Substitutions in an antibody Fv modelled against ribosomal protein bS16

The binder covered a largely helical surface of the bacterial small ribosomal subunit protein bS16, together with adjoining strand residues and the end of the chain. This surface mixed hydrophobic side chains with lysines and acidic residues. All structures and binding outcomes reported here came from a prediction model, and none was measured in an assay.

Target sequence: MVKIRLKRMGSKFRPVYKIVAADARAPRDGKIIEALGHYNPKTKELVLNKELVSKWLSLGAKPTDTVTSLLKKQK

Starting Fv: VH: QVQLVQSGAEVRKPGASVTVSCKTSGYTFLDYNIVWVRQAPGQGLEWMGVILTRSDYPYFAQKFKGRVTLTRDTSTSTVFMELSSLRSDDTAIYYCARDYTGSSGGKPKLYTDFWGQGTLVTVSS VL: DIVMTQSPLSLPVTPGEAASISCRSSQSLLIYFGLILLDWYLQKPGQSPQLLIYLVSNRFTGVPHRFSGSGSGTEFTLKISRVEAEDVGVYYCMQKYKGHTFGQGTKVEIK

Here is the predicted structure of the unmutated complex.
Amino acid sequence: MVKIRLKRMGSKFRPVYKIVAADARAPRDGKIIEALGHYNPKTKELVLNKELVSKWLSLGAKPTDTVTSLLKKQK
Amino acid sequence: QVQLVQSGAEVRKPGASVTVSCKTSGYTFLDYNIVWVRQAPGQGLEWMGVILTRSDYPYFAQKFKGRVTLTRDTSTSTVFMELSSLRSDDTAIYYCARDYTGSSGGKPKLYTDFWGQGTLVTVSS
Amino acid sequence: DIVMTQSPLSLPVTPGEAASISCRSSQSLLIYFGLILLDWYLQKPGQSPQLLIYLVSNRFTGVPHRFSGSGSGTEFTLKISRVEAEDVGVYYCMQKYKGHTFGQGTKVEIK
Repeated sequence: MVKIRLKRMGSKFRPVYKIVAADARAPRDGKIIEALGHYNPKTKELVLNKELVSKWLSLGAKPTDTVTSLLKKQK
Repeated sequence: QVQLVQSGAEVRKPGASVTVSCKTSGYTFLDYNIVWVRQAPGQGLEWMGVILTRSDYPYFAQKFKGRVTLTRDTSTSTVFMELSSLRSDDTAIYYCARDYTGSSGGKPKLYTDFWGQGTLVTVSS
Repeated sequence: DIVMTQSPLSLPVTPGEAASISCRSSQSLLIYFGLILLDWYLQKPGQSPQLLIYLVSNRFTGVPHRFSGSGSGTEFTLKISRVEAEDVGVYYCMQKYKGHTFGQGTKVEIK
């Protein structure tokens, strides 16, 4: 099963996230299948590759609750 | 010219396995995925799965999980679909098709455009 | 699983007439980023399927302008403004928002 989830990047005090497609069996900090965007929770900057996100949703990938909330805010 | 050329027709007995090949040409193999769709005689289309050629990652419709294996050989630009534990209701024409995700000219493009010629697989006792 | 239901299943037409094929999804297709992941294919007799329309309304390269697609939510339509003899075959819609499912097909034939 593939998940669409956040992968932590940056430092402990300034976390930045990649939004990634990854196999659910892979370690959280392990290999990803594909990068789909990035999110900065401090600035609220969200950048999504909408075509790749749409591809993964069409393949049945399951976004985490956090990613689902981010997708719903995007227009 | 984009081409997807499939291997020839196959006959198998129930319980056997079959492999269908899909050789591609006329485009950059790793830039596109390969989907598989089948069609039982006189019936509609059924999506089976996809292989992401760049990452070598297969994804299957739930119905086919555990029976279908998708692999690719980048040196020959070829994808292989193996269906195991065959049953008589697996008799169908099996198609490979090229799948694109991206954008061009600012417009999103997500489609399955070029199809192979189909491979008849017959499962009979 | 999302079920796609086409209507009609058989559509005899006179050349030059308009034709309309409807496709209904069992769930509202969720819209992200202004995209609705629904495509239309034509399978002519004895041929592999060919892409006509992707993402509801986009004609694929080389598809005649007499073909148009529309819809949202659970209701989608393919229209052929003036049917030609070469348009005979079976038309399929396919959703690819949650999994991939085809409609059962609409056979268009000249009467």

Residues are numbered sequentially along each chain, not by an antibody scheme. Binder residues are marked VH or VL, and all others belong to the target. Each step was made on, and compared with, the best design up to that point, called the parent.

Step 1. Methionine was put in place of VH Tyr57, and tyrosine in place of both VL Leu37 and VL Gly99. VH Tyr57 had lain against Val2, Ile33 and Trp56 and hydrogen-bonded to Asp23. VL Leu37 had touched Ser54, and VL Gly99 had made a backbone-to-backbone hydrogen bond with Ser58. Swapping in the three was predicted to leave a weaker binder, and the parent was kept. The variant could not be placed reliably. Loss of the VH ring or crowding by the new tyrosines could have been responsible.

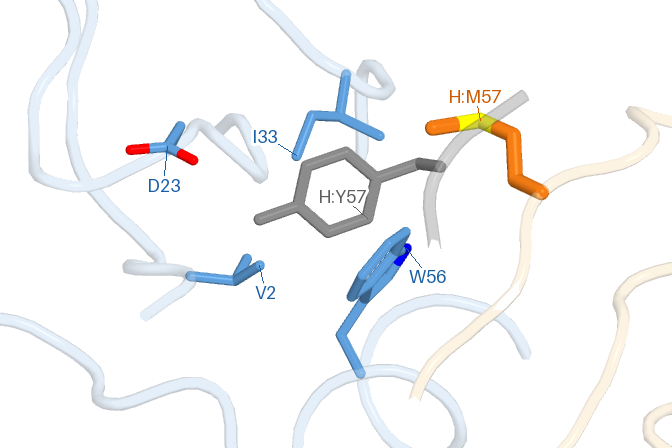
Methionine in place of VH Tyr57 near target Val2, Asp23, Ile33 and Trp56, with the old side chain gray, the new one orange and target residues blue, as in all close-ups. Throughout, dashed lines are the polar contacts of just the one model drawn; only those that persist from model to model count as bonds in the text.

Step 2. Lysine was put in place of VH Tyr57, phenylalanine in place of VL Tyr97 and isoleucine in place of VL Lys98. Unlike the well-engaged VH tyrosine, the VL residues had only grazed the target, both at Ser58 and VL Tyr97 also at Leu57. The mutant showed greatly diminished predicted binding, with no dependable binding mode, and was discarded. A charge probably suited the hydrophobic patch around Trp56 poorly, although the lysine was not tested alone.

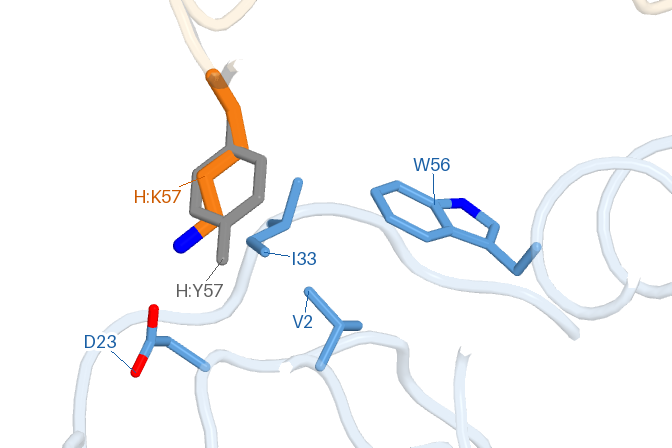
Lysine in place of VH Tyr57, laid onto the parent's pose, with target Val2, Asp23, Ile33 and Trp56.

Step 3. Phenylalanine was put in place of VH Tyr57, methionine in place of VL Phe33 and lysine in place of the peripheral VL Tyr97. VL Phe33, in CDR-L1, had rested among Leu48, Lys50, Val53 and Gln74. Incorporating these substitutions reduced predicted affinity, and the parent stood. The position of the Fv became uncertain. VH position 57 had lost only its hydroxyl, but the accompanying changes prevented any judgment of that group's value.

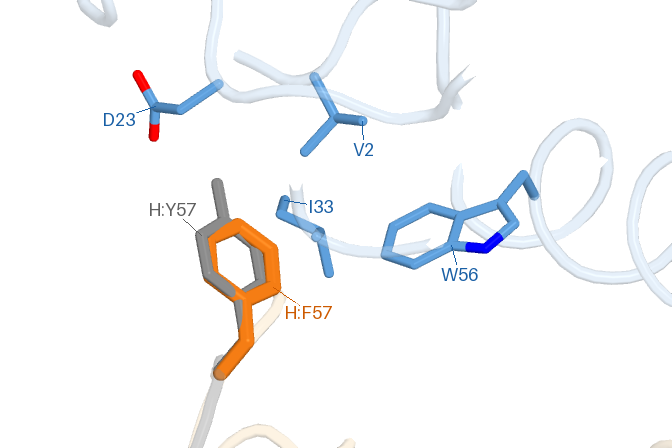
Phenylalanine in place of VH Tyr57, laid onto the parent's pose, with target Val2, Asp23, Ile33 and Trp56.

Step 4. Threonine alone was put in place of VL Phe33, the ring beside Leu48 and Val53. Swapping it in left a much weaker predicted binder, which was dropped. No trustworthy complex was obtained. A short, polar side chain presumably could not cover the nonpolar surface that the ring had buried.

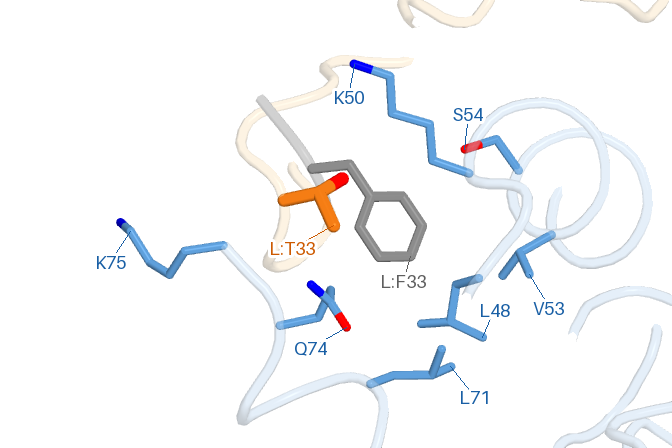
Threonine in place of VL Phe33, laid onto the parent's pose, with target Leu48, Lys50, Val53, Leu71 and Gln74 among the residues drawn.

Step 5. Isoleucine alone was put in place of VH Tyr57, the CDR-H2 residue spanning Val2, Asp23, Ile33 and Trp56. Predicted binding of this mutant was sharply diminished, and the parent was retained. The model again failed to settle on a placement. Hydrophobicity alone seemed insufficient, since isoleucine lacks the reach, flat face and hydroxyl of tyrosine.

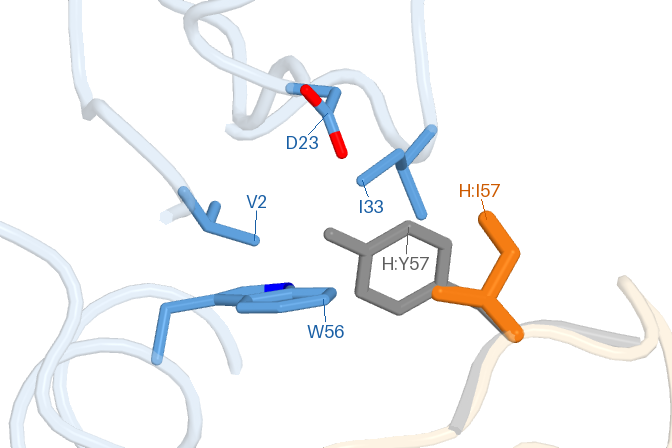
Isoleucine in place of VH Tyr57, laid onto the parent's pose, with target Val2, Asp23, Ile33 and Trp56.

Step 6. Glutamine was put in place of VH Ser55, which had just brushed Ile33. Incorporating it boosted predicted affinity greatly, and the variant became the parent. The glutamine lay along Ile33 and hydrogen-bonded to Glu34, while framework VH Trp47 lost contact with Leu59. Its length probably allowed it to bury nonpolar surface and bring an amide to the carboxylate at the same time.

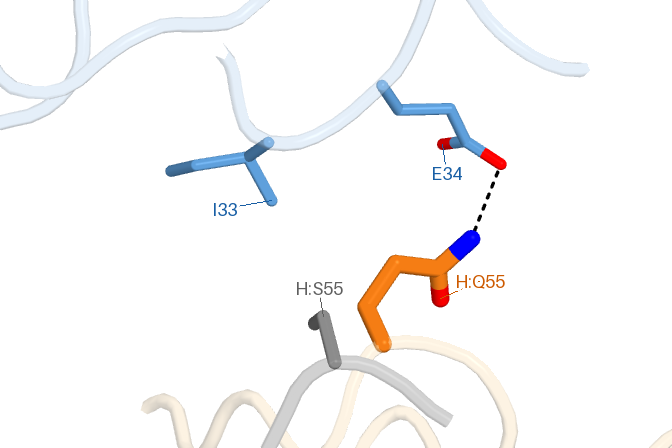
Glutamine in place of VH Ser55, with target Ile33 and Glu34.

Step 7. Threonine was put in place of VH Gln55, which had engaged Ile33 and Glu34. The swap was predicted to leave a much weaker binder, so glutamine stayed. Threonine still touched Ile33, and VH Trp47 regained Leu59, but the hydrogen bond was gone. Like serine, it appeared too short to reach Glu34.

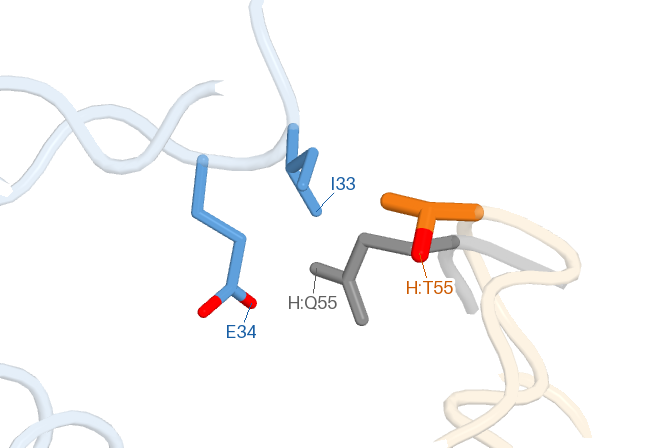
Threonine in place of VH Gln55, with target Ile33 and Glu34.

Step 8. Asparagine was put in place of VL Tyr32, leucine in place of VL Phe33 and serine in place of VL Gly99. In the parent, VL Tyr32 had covered Leu57, Leu71 and Lys72, VL Phe33 had added Leu71 to its earlier partners, and VL Gly99 had kept its backbone bond to Ser58. The mutant's predicted binding was greatly diminished, and it was set aside. Its placement was unreliable. Removing two neighboring rings from a hydrophobic surface was a likely cause, though no substitution was isolated.

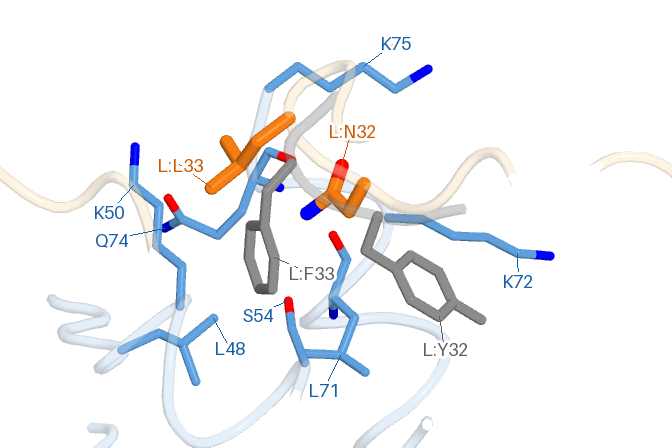
Leucine in place of VL Phe33 and asparagine in place of VL Tyr32, laid onto the parent's pose, near target Leu48, Lys50, Leu71, Lys72 and Gln74.

Step 9. Serine was put in place of VH Pro108, a CDR-H3 residue that had leaned on Glu51. Incorporating it raised predicted affinity, and it was carried forward. The serine kept that contact and added a hydrogen bond to Glu51, while VL Leu35 came against Lys50. Proline cannot donate a hydrogen bond, so supplying a donor beside the carboxylate plausibly explained the gain.

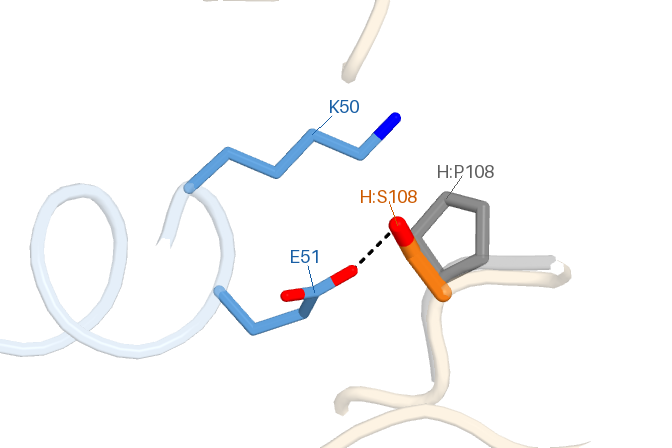
Serine in place of VH Pro108, with target Lys50 and Glu51.

Step 10. Methionine was put in place of VL Tyr97, which had only skimmed Leu57 and Ser58. Swapping it in left about an equally good predicted binder, and the parent was unchanged. Methionine made the same marginal contacts, suggesting that this ring contributed little to the interface.

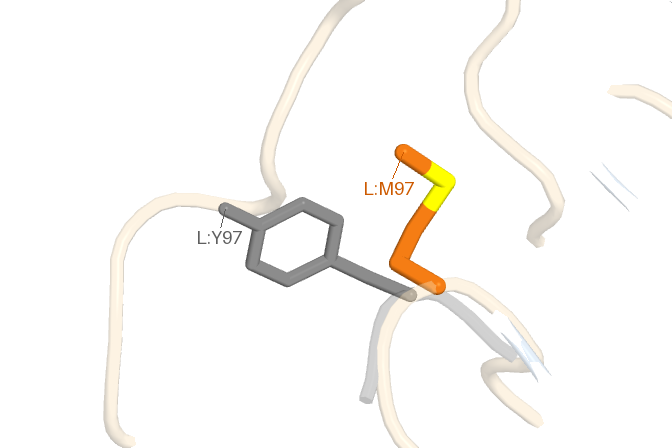
Methionine in place of VL Tyr97, with no target residue close enough to be drawn.

Step 11. Histidine was put in place of VH Leu110, which had sat against Glu51. The mutant had diminished predicted binding and was not kept. Histidine also touched Glu51, so the contacts did not explain the loss. Its polar ring may have fitted less well than an aliphatic group.

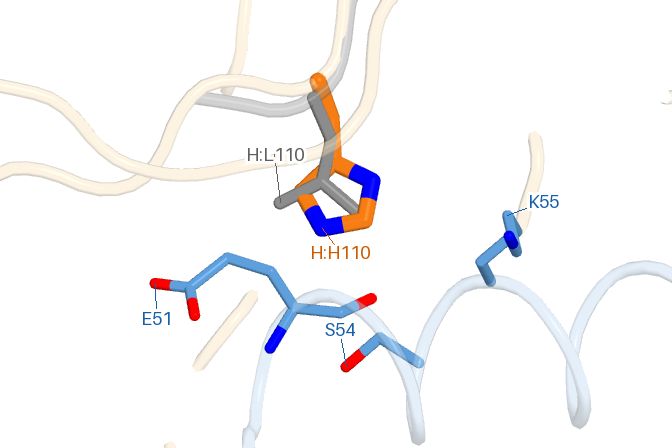
Histidine in place of VH Leu110, with target Glu51, Ser54 and Lys55.

Step 12. Isoleucine was put in place of the same VH Leu110 beside Glu51. Incorporating it did not appreciably alter predicted affinity, and leucine remained. The Glu51 contact persisted, consistent with a site that accepted either branched nonpolar side chain.

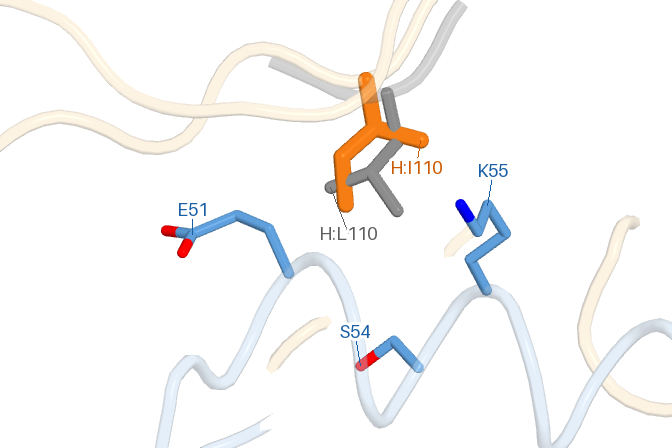
Isoleucine in place of VH Leu110, with target Glu51, Ser54 and Lys55.

Step 13. Valine was put in place of VH Leu52, leucine in place of VH Thr101 and tryptophan in place of VL Leu37. VH Leu52 had contacted Trp56 and Leu59, VH Thr101 had met Glu51, Leu52 and Lys55, and VL Leu37 had grazed Ser54 and Ser58. Swapping in all three left a much weaker predicted binder, which was rejected. VH Val52 retained only Trp56 and VH Leu101 only Lys55, while VH Ser108 lost Glu51 and VL Leu35 lost Lys50. In return, VL Trp37 pressed on both serines, VH Val50 and VL His100 reached Leu59, and VH Tyr57 recovered its bond to Asp23. Disruption around Glu51 may have outweighed these gains, but could not be traced to one substitution.

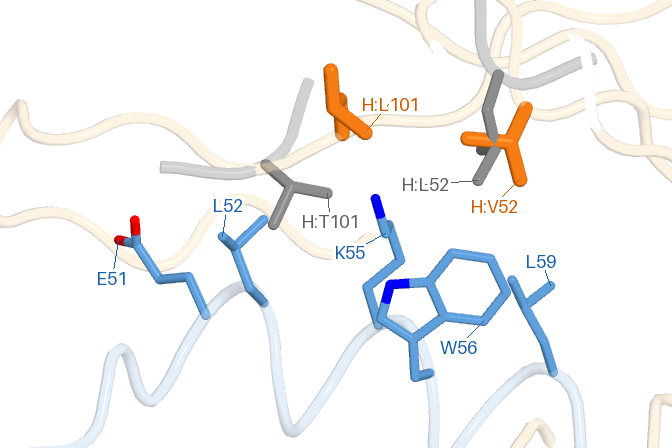
Leucine in place of VH Thr101 and valine in place of VH Leu52, with target Glu51, Leu52, Lys55, Trp56 and Leu59.

Step 14. Lysine was put in place of VH Leu110, the neighbor of Glu51. Predicted binding of the mutant was strongly diminished, and the parent stood. The lysine formed no salt bridge with Glu51 and lay against Lys55 instead. Like charges probably repelled, and, as with histidine, a nonpolar contact had been given up.

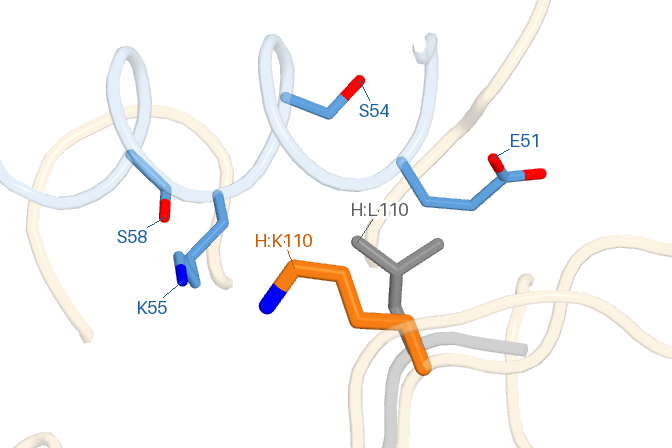
Lysine in place of VH Leu110, with target Glu51, Ser54, Lys55 and Ser58.

Step 15. Arginine was put in place of VH Ser103, valine in place of VL Leu30 and asparagine in place of VL Ile31. The serine had made only glancing contact with Glu51, and neither VL residue had touched the target consistently. Incorporating the three boosted predicted affinity, and all passed into the new parent. VH Arg103 lay against Glu51 and formed a salt bridge with it, VL Asn31 hydrogen-bonded to Ser54, and VL Val30 still had no steady contact. VH Val50 gained Leu59, and VL Leu35 lost Lys50. Either newly engaged side chain could have helped, but their shares were unresolved.

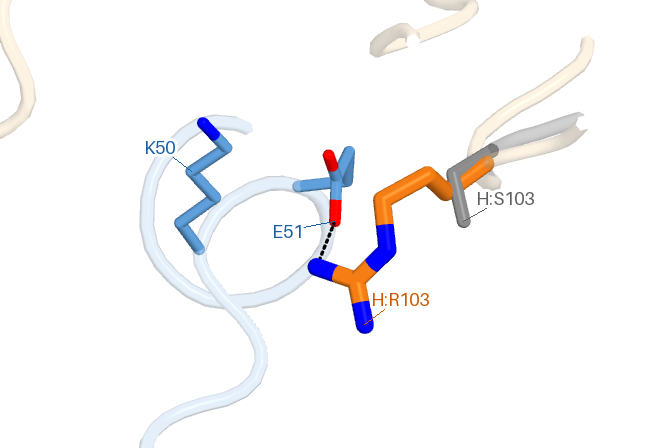
Arginine in place of VH Ser103, with target Lys50 and Glu51.

Step 16. Lysine was put in place of VH Leu52, which had rested on Trp56. The swap left a roughly equal predicted binder and was not adopted. Lysine kept the Trp56 contact and formed a salt bridge with Glu34. VH Asp99 paired with Lys55, VH Gln55 drew against Glu34 and VH Tyr59 met Trp56, while VH Thr101 lost Lys55. The cost of stripping water from the charges may have cancelled the added interactions.

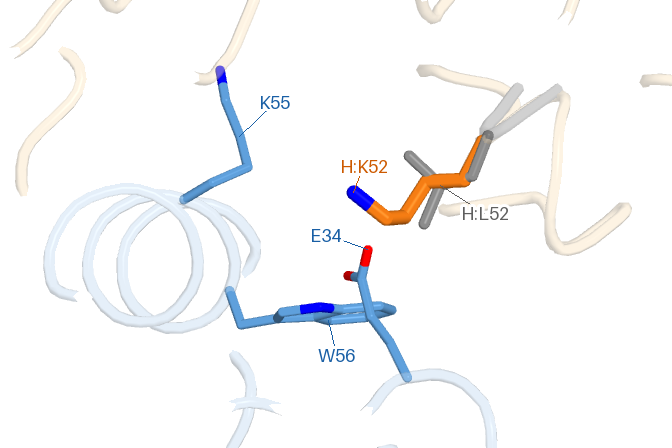
Lysine in place of VH Leu52, with target Glu34, Lys55 and Trp56.

Step 17. Lysine was put in place of VH Arg103, the salt-bridge partner of Glu51. The mutant's predicted binding was essentially preserved, and arginine was retained. Lysine touched Glu51 without forming the bridge, which suggested that the ion pair was worth little.

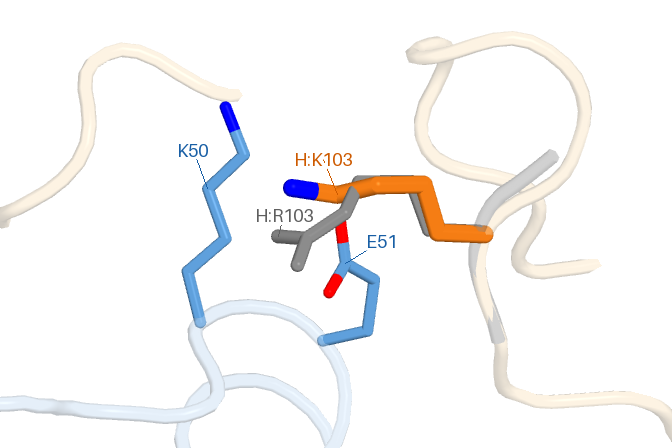
Lysine in place of VH Arg103, with target Lys50 and Glu51.

Step 18. Leucine was put in place of the same VH Arg103 at Glu51. Incorporating it left predicted affinity about the same, so the parent was kept. Leucine maintained contact with Glu51, and VL Leu35 returned to Lys50. Positive charge thus appeared dispensable, and the gain in step 15 more likely came from added bulk here, from the VL substitutions, or from both.

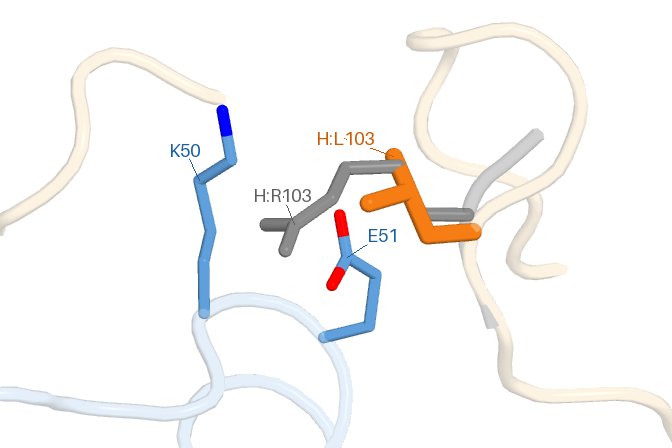
Leucine in place of VH Arg103, with target Lys50 and Glu51.

The best design overall was that of step 15, which differed from the start by VH Gln55, VH Arg103, VH Ser108, VL Val30 and VL Asn31. Its interface was modelled with confidence, and its predicted binding was far better than that of the starting Fv.

Final Fv: VH: QVQLVQSGAEVRKPGASVTVSCKTSGYTFLDYNIVWVRQAPGQGLEWMGVILTRQDYPYFAQKFKGRVTLTRDTSTSTVFMELSSLRSDDTAIYYCARDYTGRSGGKSKLYTDFWGQGTLVTVSS VL: DIVMTQSPLSLPVTPGEAASISCRSSQSLVNYFGLILLDWYLQKPGQSPQLLIYLVSNRFTGVPHRFSGSGSGTEFTLKISRVEAEDVGVYYCMQKYKGHTFGQGTKVEIK

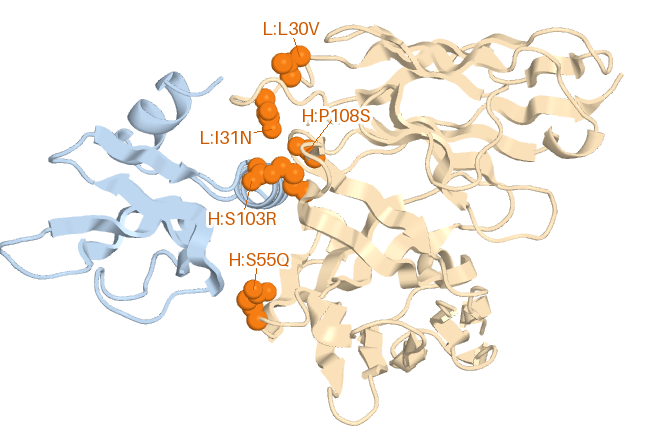
The whole final complex, with the target pale blue, the binder pale orange and side chains that differ from the start as orange spheres.

The predictions favored aromatic residues on two hydrophobic patches: VH Tyr57 over Val2, Ile33 and Trp56, and VL Phe33 over Leu48, Val53 and Leu71. The tyrosine's bond to Asp23 was absent from the final model, pointing to the ring as its main contribution. VL Tyr32 extended the cover to Leu57, and VL Gly99 held the backbone of Ser58, although neither was varied alone.

At the acidic residues, the predictions favored neutral hydrogen-bond donors of suitable reach, namely VH Gln55 for Glu34 and VH Ser108 for Glu51. VL Asn31 at Ser54 was a possible further asset. VH position 110 was best served by leucine or isoleucine, whereas VH position 103 accepted arginine, lysine or leucine, and VL position 97 tolerated methionine.

The changes to avoid, on these predictions, were replacing either anchoring ring with a small branched residue, shortening VH Gln55, and placing histidine or especially lysine at VH position 110, near Lys55. Salt bridges to Glu34 or Glu51 gave no clear predicted advantage over nonpolar contact from the same positions.